The starting design is a 126-residue nanobody that sits with its CDR2 and CDR3 loops against a gelsolin-like domain-containing protein from a Candidatus Lokiarchaeota archaeon.

Target, possibly one domain of the protein: MEAELKDYAVYKLDSESEEFEELHTEGKLLTNFLNSDSVLIFLDQLSKVLWLWHGANTTPRLKFIAARKSPNLRDRVAIDYKISAIDENREPERFKLLVGLK

Starting nanobody: EVQLVESGGGLVQPGGSLRLSCAASGRISSDYTMAWFRQAPGQEREFVAGILLFIDLPLYADSVRGRFTNSRDNSKNTLYLQMNSLRAEDTAVYYCAASSKDIDPFNPSSDDIPYWGQGTLVTVSS

Co-folded model of the target and the binder:
């Protein structure tokens, strides 16, 4: 059985388990998940990118863990996607359009 | 089978700049992290900066964020550390290291990291 492709999804790195967990996005604005203390992954089907988003208050170690775990997530939910790291307040326009920033 | 050679250390005044180089011989897999560590006299070796190669993601210890910049020249298998606004507490021997992305550079023992350079001394005189 092939993995289901998603239009978008949001994953949050749990600092204790060191694993990404999918967030419930039903009925919610994607901007609601942006949190300066978190590292998140946003699945962007149109661009074929997993956006690895770093909240402004995240530590270098948390960013390292997130980057290290991101290929495992990609291979499970979004094979062939590019992983692109971005920082809070320096997001590219494509990401802003995806989540509804601005 | 991977050999790392650092260069670029020296004596510099506070507020000055230095650029360290780490030349790698042999093949470095994109699964690797390349990193800089430093060790001051009487202290344990500490992480300074690194790059996860597969995503080209630079990481910095809080003590150097904004002052030091990692970069690399893909064609020459070379990692650079641009050190600006140097302070006396930056005085240390700086080591280049390479390890699997699975090894956490923030909590490694030296026995877990398989490849180290010989070190290059940076002295910041007050």
């Amino acid at each position: 059985m092939e993995a289901e492709l998603k239009d978008y999804a949001v994953y949050k790195l749990d600092s204790e388990s060191e694993e990404f967990e999918e967030l419930h996005t039903e009925g919610k604005l994607l901007t609601n998940f942006l949190n300066s203390d978190s590292v998140l992954i946003f699945l962007d089907q149109l661009s074929k990118v997993l956006w690895l988003w770093h909240g402004a208050n995240t530590t270098p170690r948390l960013k390292f863990i997130a980057a290290r775990k991101s290929p495992n997530l990609r291979d499970r939910v979004a094979i062939d996607y590019k992983i692109s790291a971005i920082d809070e307040n320096r997001e590219p326009e494509r990401f802003k359009l995806l989540v509804g920033l601005k | 089978e991977v050999q790392l050679v650092e260069s670029g250390g020296g004596l510099v005044q506070p507020g000055g700049s230095l650029r360290l180089s780490c030349a790698a011989s042999g093949r470095i897999s994109s699964d690797y992290t390349m990193a800089w560590f430093r060790q001051a006299p009487g202290q344990e070796r500490e992480f300074v900066a690194g790059i996860l190669l597969f995503i080209d993601l630079p990481l910095y210890a809080d003590s150097v964020r904004g002052r030091f910049t990692n970069s690399r020249d893909n064609s020459k298998n070379t990692l650079y550390l641009q050190m600006n606004s140097l302070r006396a507490e930056d005085t240390a021997v700086y080591y280049c290291a390479a390890s699997s992305k699975d090894i956490d550079p923030f909590n490694p023992s030296s026995d877990d990291i398989p490849y180290w350079g010989q070190g290059t001394l940076v002295t910041v005189s007050s």

Residues are numbered sequentially along each chain, not by an antibody scheme. All structures and changes in binding come from computation, and none has been checked by measurement.

In CDR2, L52 and L59 rest on the target's helical stretch from K63 to A67, F54 meets target P71, and I55 reaches target I83 on a strand. In CDR3, the D102 backbone hydrogen-bonds to target R68, D104 forms a salt bridge with target R61, and P105 and F106 cover target F64, P60 and R61. Framework R65 lies near the like-charged target K63.

Every mutation is in the nanobody. Each mutant is made from and compared with the parent sequence, the best design up to that point.

## Mutant 1

Q: L59 packs against target K63 and F64, and F106 against target P60 and R61. What do L59Q and F106Y do?

A: Predicted binding is reduced, and the mutant has no reliable pose. Both mutations add polar groups to greasy contacts, which may be costly, but their effects cannot be separated.

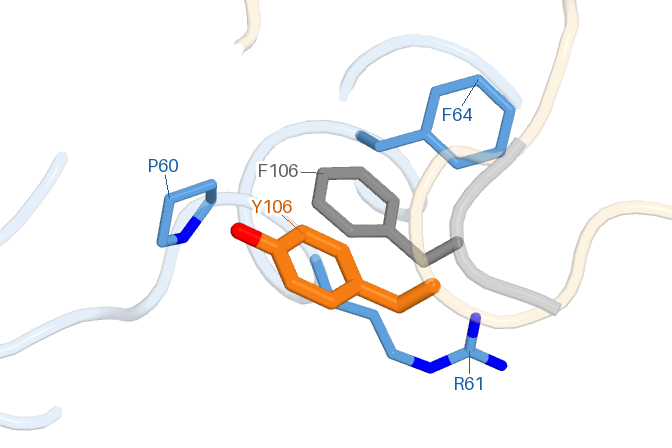
F106Y near target P60, R61 and F64, with the old side chain gray, the new one orange and target residues blue. Each close-up shows one of several predicted models, with close polar atoms joined by dashes; only those that persist from model to model count as bonds in the text.

## Mutant 2

Q: L59F enlarges the residue on target K63 and F64, while I103M replaces a CDR3 residue that only grazes target F64. How does the pair fare?

A: It reduces predicted binding, leaving the docking uncertain. Both side chains stay hydrophobic, so shape is a likelier problem than polarity.

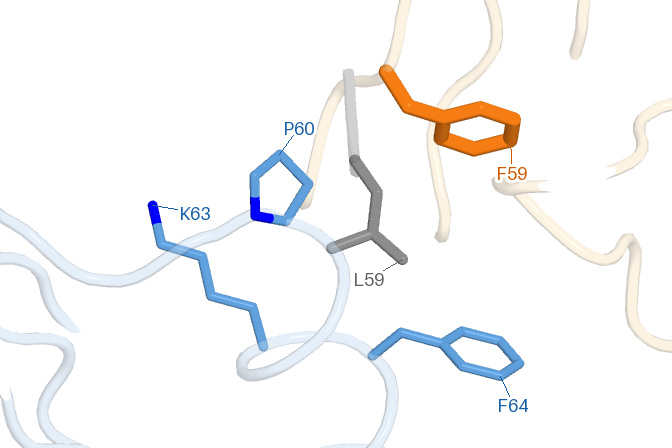
L59F beside target P60, K63 and F64.

## Mutant 3

Q: I55 touches target I83, and F106 covers target P60 and R61. What follows from I55W with F106V?

A: Predicted binding is reduced, with no convincing placement on the target. Tryptophan may be too bulky at one site, or valine too short at the other.

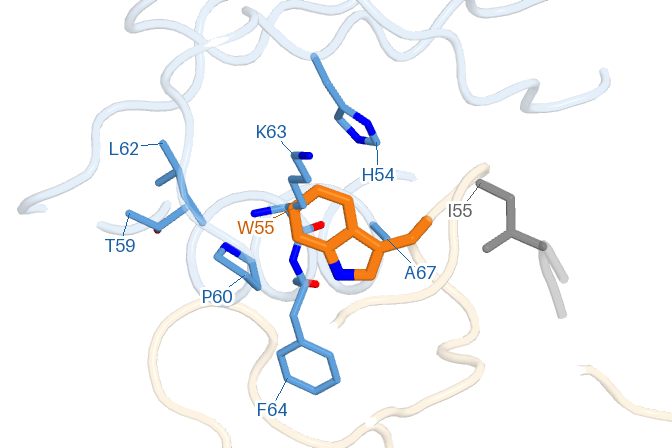
I55W laid onto the parent's pose, near target H54, K63, F64 and A67.

## Mutant 4

Q: L52 lies on target F64 and A67, and L59 on target K63 and F64. What happens with L52D and L59N?

A: The result is reduced predicted binding and an unsettled pose. Aspartate and asparagine are near leucine in size, but probably shed water at too high a cost to sit on this nonpolar patch.

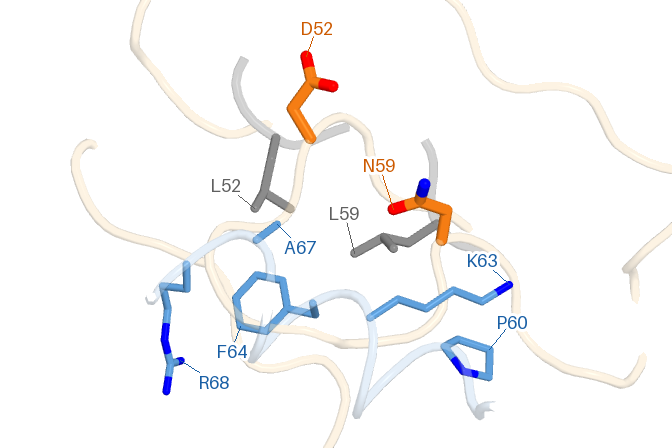
L52D and L59N laid onto the parent's pose, near target K63, F64 and A67.

## Mutant 5

Q: L59Y puts a ring by target K63 and F64, and F106H changes the ring on target P60 and R61. What is the effect?

A: Predicted binding is reduced, and no trustworthy complex emerges. Tyrosine may crowd its site, or histidine may offer too little nonpolar surface.

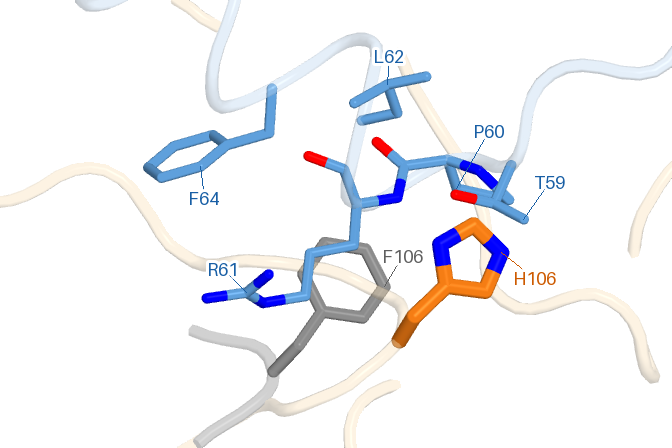
F106H laid onto the parent's pose, near target P60, R61 and F64.

## Mutant 6

Q: D104 pairs with target R61 and touches target F64. What does D104I do alone?

A: This single mutation reduces predicted binding and leaves the pose in doubt. Isoleucine cannot form a salt bridge, so the charge pairing probably matters more here than added hydrophobic surface.

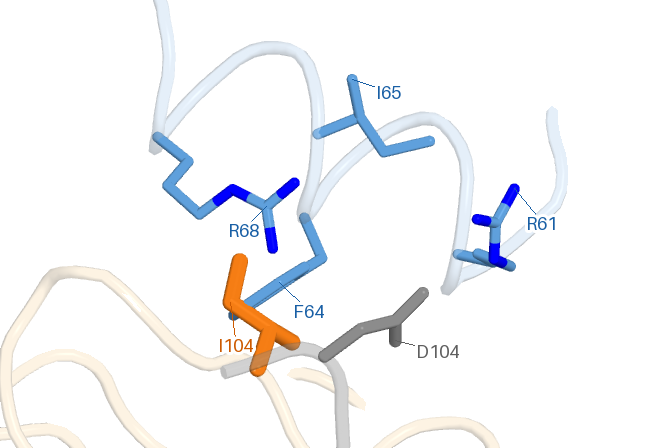
D104I laid onto the parent's pose, near target R61, F64 and R68.

## Mutant 7

Q: L52 contacts target F64 and A67, I55 target I83, and L59 target K63 and F64. How do L52Y, I55V and L59W fare?

A: Predicted binding is reduced, without a dependable pose. Two large rings may overfill the space against the helix, though the shorter valine could also contribute. The starting design remains the parent sequence.

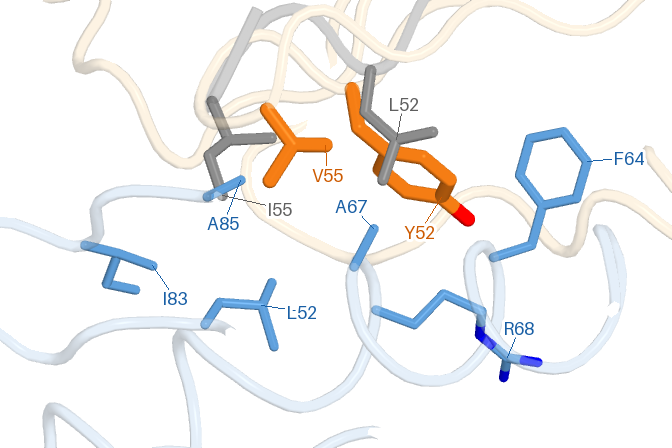
L52Y and I55V near target F64, A67, I83 and A85.

## Mutant 8

Q: L57 in CDR2 only brushes target H54, K63, A67 and A85, and the D102 backbone hydrogen-bonds to target R68. What comes of L57Y with D102E?

A: Predicted binding is greatly improved. Y57 hydrogen-bonds to target H54 and D87 and packs against both, as well as target A85. E102 forms a salt bridge with target R68 and touches target F64. Nearby, F54 gains target I83, and L59 trades target F64 for P60.

Both longer side chains seem to reach polar partners that the old ones could not, though neither is tested alone. Both enter the parent sequence.

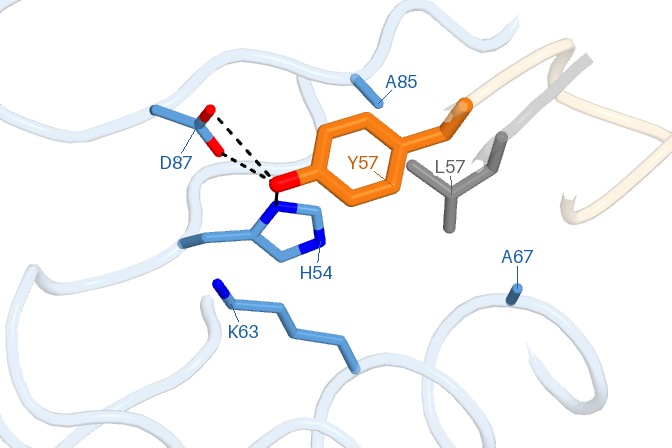
L57Y among target H54, K63, A67, A85 and D87.

## Mutant 9

Q: F54 now rests on target P71 and I83, and L59 on target P60 and K63. What do F54Y and L59I do?

A: Predicted binding is sharply reduced, and the pose becomes unreliable. No contacts are available to explain why such conservative mutations cost so much.

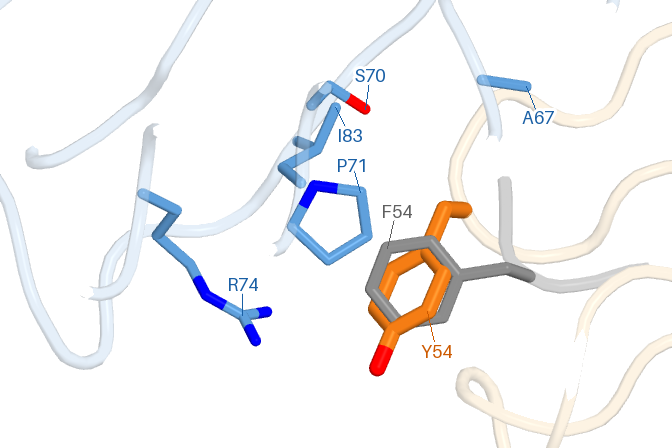
F54Y near target A67, S70, P71 and I83.

## Mutant 10

Q: F54Y and L59I again alter the contacts with target P71, I83, P60 and K63, joined by S109T at a CDR3 position with no lasting target contact. What is the outcome?

A: Predicted binding is again greatly reduced, with no credible pose. The threonine does not rescue the pair.

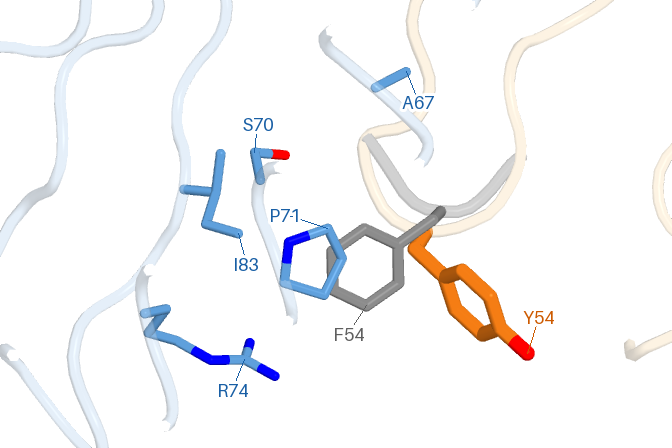
F54Y with target A67, P71, R74 and I83 around it.

## Mutant 11

Q: L59 touches target P60 and K63, and P105 sits on target F64. What happens with L59I and P105I?

A: Predicted binding is reduced. I59 keeps the leucine's partners, but I105 makes no consistent target contact. F54 and I55 both leave target I83, F54 gains target A67 and R68, and framework F47 replaces D62 on target P60. Proline may hold CDR3 in shape against target F64, although its loss is not isolated.

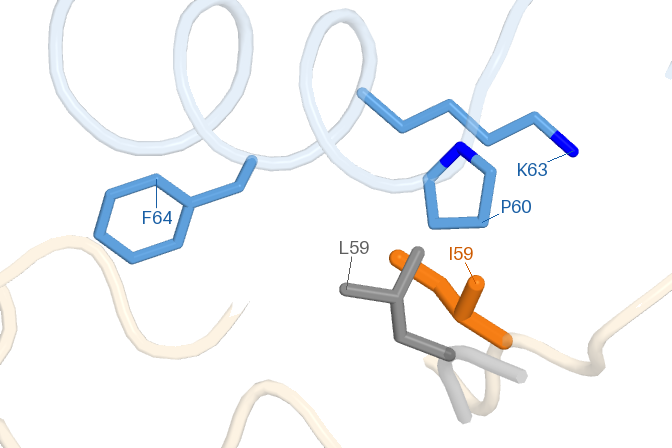
L59I beside target P60, K63 and F64.

## Mutant 12

Q: L52V shortens the residue on target F64 and A67, and E102D shortens the one that touches target F64 and pairs with target R68. What results?

A: There is a large reduction in predicted binding, and the docking is uncertain. Aspartate keeps the charge but may lack the reach for target R68. The valine's share is unknown.

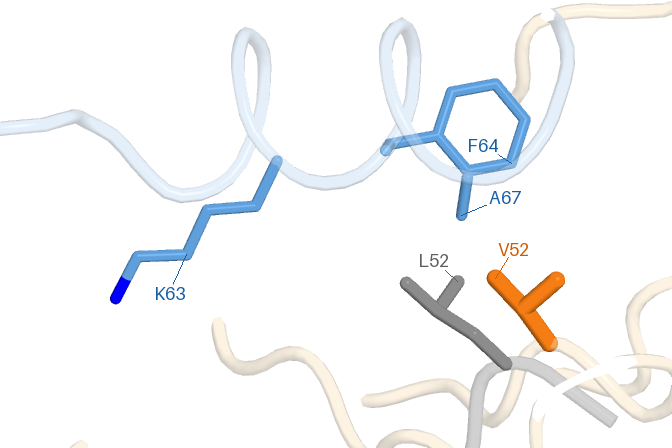
L52V near target K63, F64 and A67.

## Mutant 13

Q: T33 in CDR1 has no persistent contact with the target. What does T33I do?

A: It improves predicted binding. I33 packs against target F64, while E102 gives up its contact with that ring. A larger, nonpolar side chain probably makes a better neighbor for phenylalanine than threonine does. T33I joins the parent sequence.

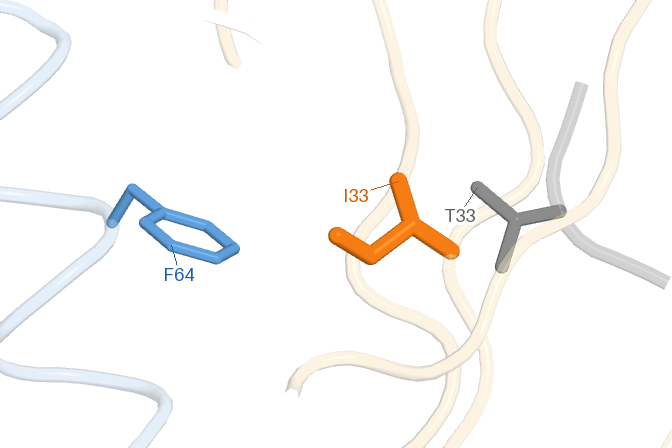
T33I next to target F64.

## Mutant 14

Q: In this parent, L59 spans target P60, K63 and F64, while K101 in CDR3 skims target F64 and R68. How do L59F and K101N fare?

A: Predicted binding is strongly reduced. F59 keeps only target F64, and Y57 loses its hydrogen bond to target D87. N101 packs on target R68 and makes a backbone hydrogen bond to it, and L52 and Y57 gain packing on the helix, but these additions apparently do not compensate.

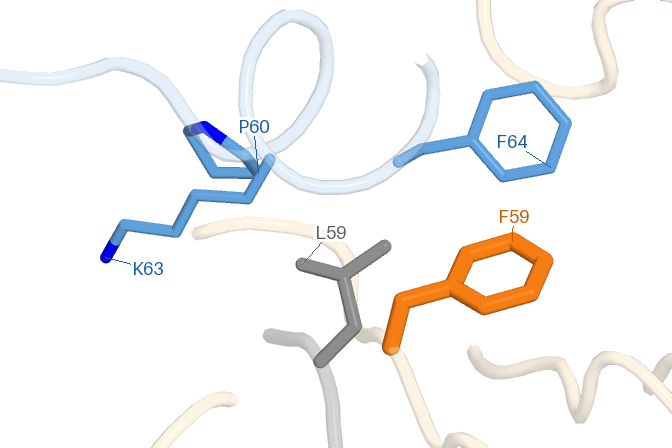
L59F near target P60, K63 and F64.

## Mutant 15

Q: What does L59F do by itself to the position spanning target P60, K63 and F64?

A: Alone, it greatly reduces predicted binding. Again F59 touches only target F64, and the bond from Y57 to target D87 disappears. K101 makes the backbone bond to target R68, so that bond does not require asparagine. The ring likely shifts CDR2 out of position, consistent with the losses in every other mutant with an aromatic residue at 59.

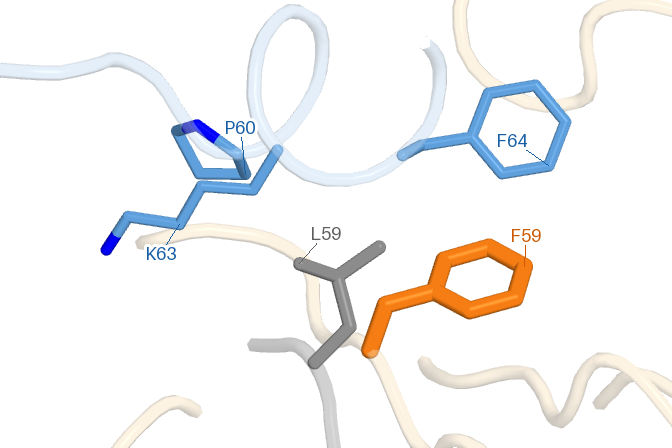
L59F with target P60, K63 and F64.

## Mutant 16

Q: L52 now only grazes target F64 and A67, F54 lies on target P71 and I83, and K101 brushes target F64 and R68. What do L52V, F54Y and K101Y do?

A: Predicted binding is improved. V52 packs on target A67. Y54 keeps the old ring's partners, adds target A67 and hydrogen-bonds to its backbone. Y101 lies against target F64 and R68. Y57 gains target K63 and F106 gains target F64, while I33, I55 and L59 lose target F64, A67 and P60, respectively.

Replacing lysine near an arginine may ease repulsion, and the hydroxyl of Y54 finds a partner. Yet L52V and F54Y both appeared in losing mutants, so their value may depend on their neighbors. All three are carried forward, with no individual credit.

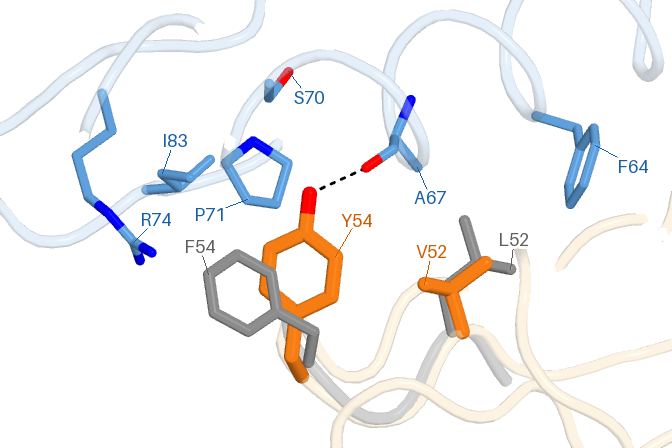
F54Y and L52V near target F64, A67, P71 and I83.

## Mutant 17

Q: L59 contacts target K63 and F64, and Y101 target F64 and R68. What follows from L59I with Y101I?

A: The pair improves predicted binding. I59 covers target P60 as well as K63 and F64, while I101 keeps only target F64. Framework D62 gains target P60, and D104 leaves target F64.

Compact hydrophobic side chains seem to suit this surface. F54Y and L59I, unfavorable together earlier, now coexist, again suggesting that context matters. Both new mutations enter the parent sequence.

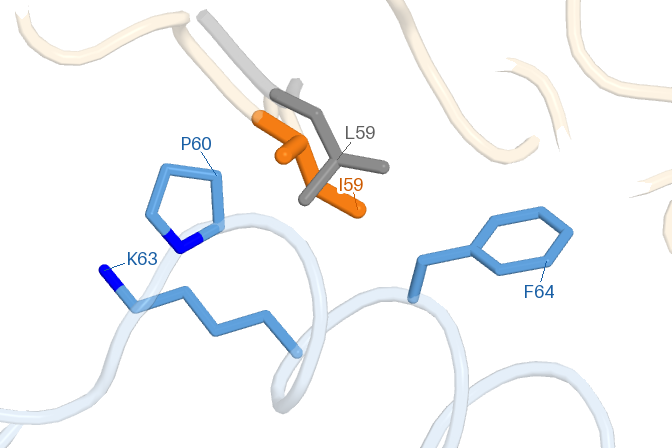
L59I against target P60, K63 and F64.

## Mutant 18

Q: V52 touches target A67. Y57 hydrogen-bonds to target H54 and D87 and packs on them and on target K63 and A85. What do V52I and Y57W do?

A: Predicted binding is greatly reduced. W57 packs on target H54, A85, I86 and D87 but makes neither hydrogen bond, and I55 loses target A85. I52 and I33 gain target F64, and Y54 bonds to target S70. These gains probably cannot replace the tyrosine's polar contacts.

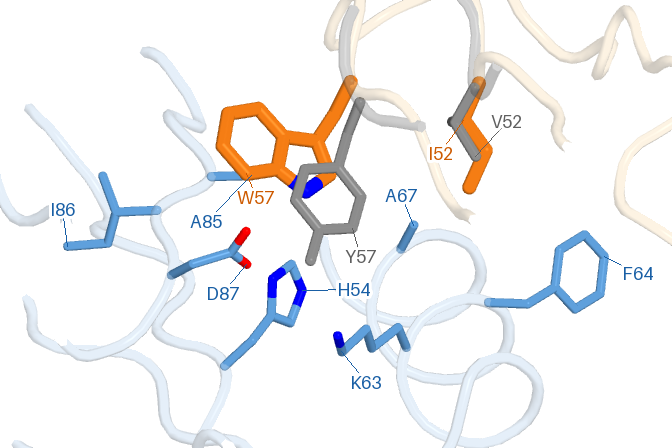
Y57W and V52I near target H54, F64, A67, A85 and D87.

## Mutant 19

Q: Y57L and I101K restore the starting residues where Y57 bonds to target H54 and D87 and I101 packs on target F64. What happens?

A: Predicted binding is steeply reduced, and no dependable pose remains. Leucine cannot make the hydrogen bonds, and lysine returns a positive charge near target R68. Either could contribute.

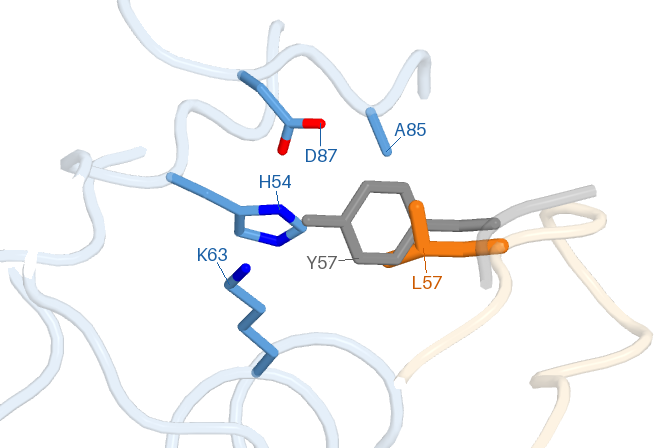
Y57L near target H54, K63, A85 and D87.

## What this target wants

The best design is mutant 17, carrying T33I, L52V, F54Y, L57Y, L59I, K101I and D102E. Its predicted binding is greatly improved over the start, and its modelled interface is confident.

Final nanobody: EVQLVESGGGLVQPGGSLRLSCAASGRISSDYIMAWFRQAPGQEREFVAGIVLYIDYPIYADSVRGRFTNSRDNSKNTLYLQMNSLRAEDTAVYYCAASSIEIDPFNPSSDDIPYWGQGTLVTVSS

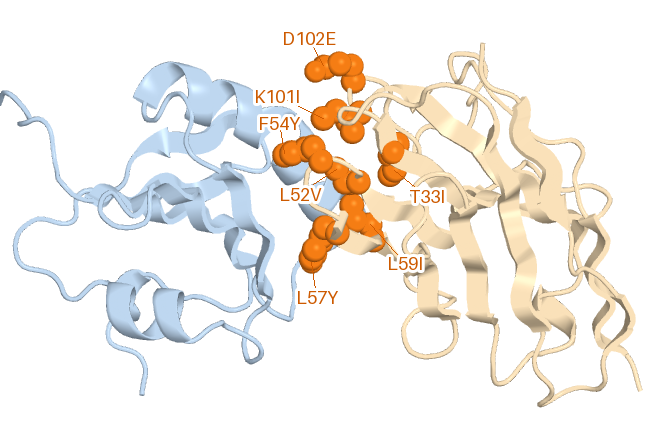
The final complex, with the target pale blue, the nanobody pale orange and side chains that differ from the start as orange spheres.

The predictions favor a hydrophobic center around target P60, F64 and A67, covered by compact V52, I59 and I101 together with P105 and F106. I55 extends this packing to target I83 and A85. Isoleucine is also favored at 33, although its contact with target F64 does not persist in the final model.

Around that center, they favor polar groups with partners in reach. Y57 bonds to target H54 and D87, and Y54, in the final context, bonds to the backbone of target A67. Acidic residues face the target's arginines: D104 forms a salt bridge with R61, and E102 ends up packed against R68.

The clearest things to avoid are phenylalanine at 59 and a hydrophobic replacement for the charge at 104, each of which reduces predicted binding on its own. Combined mutations also argue, less directly, against polar residues at 52 and 59, shortening E102, and replacing Y57, P105 or F106.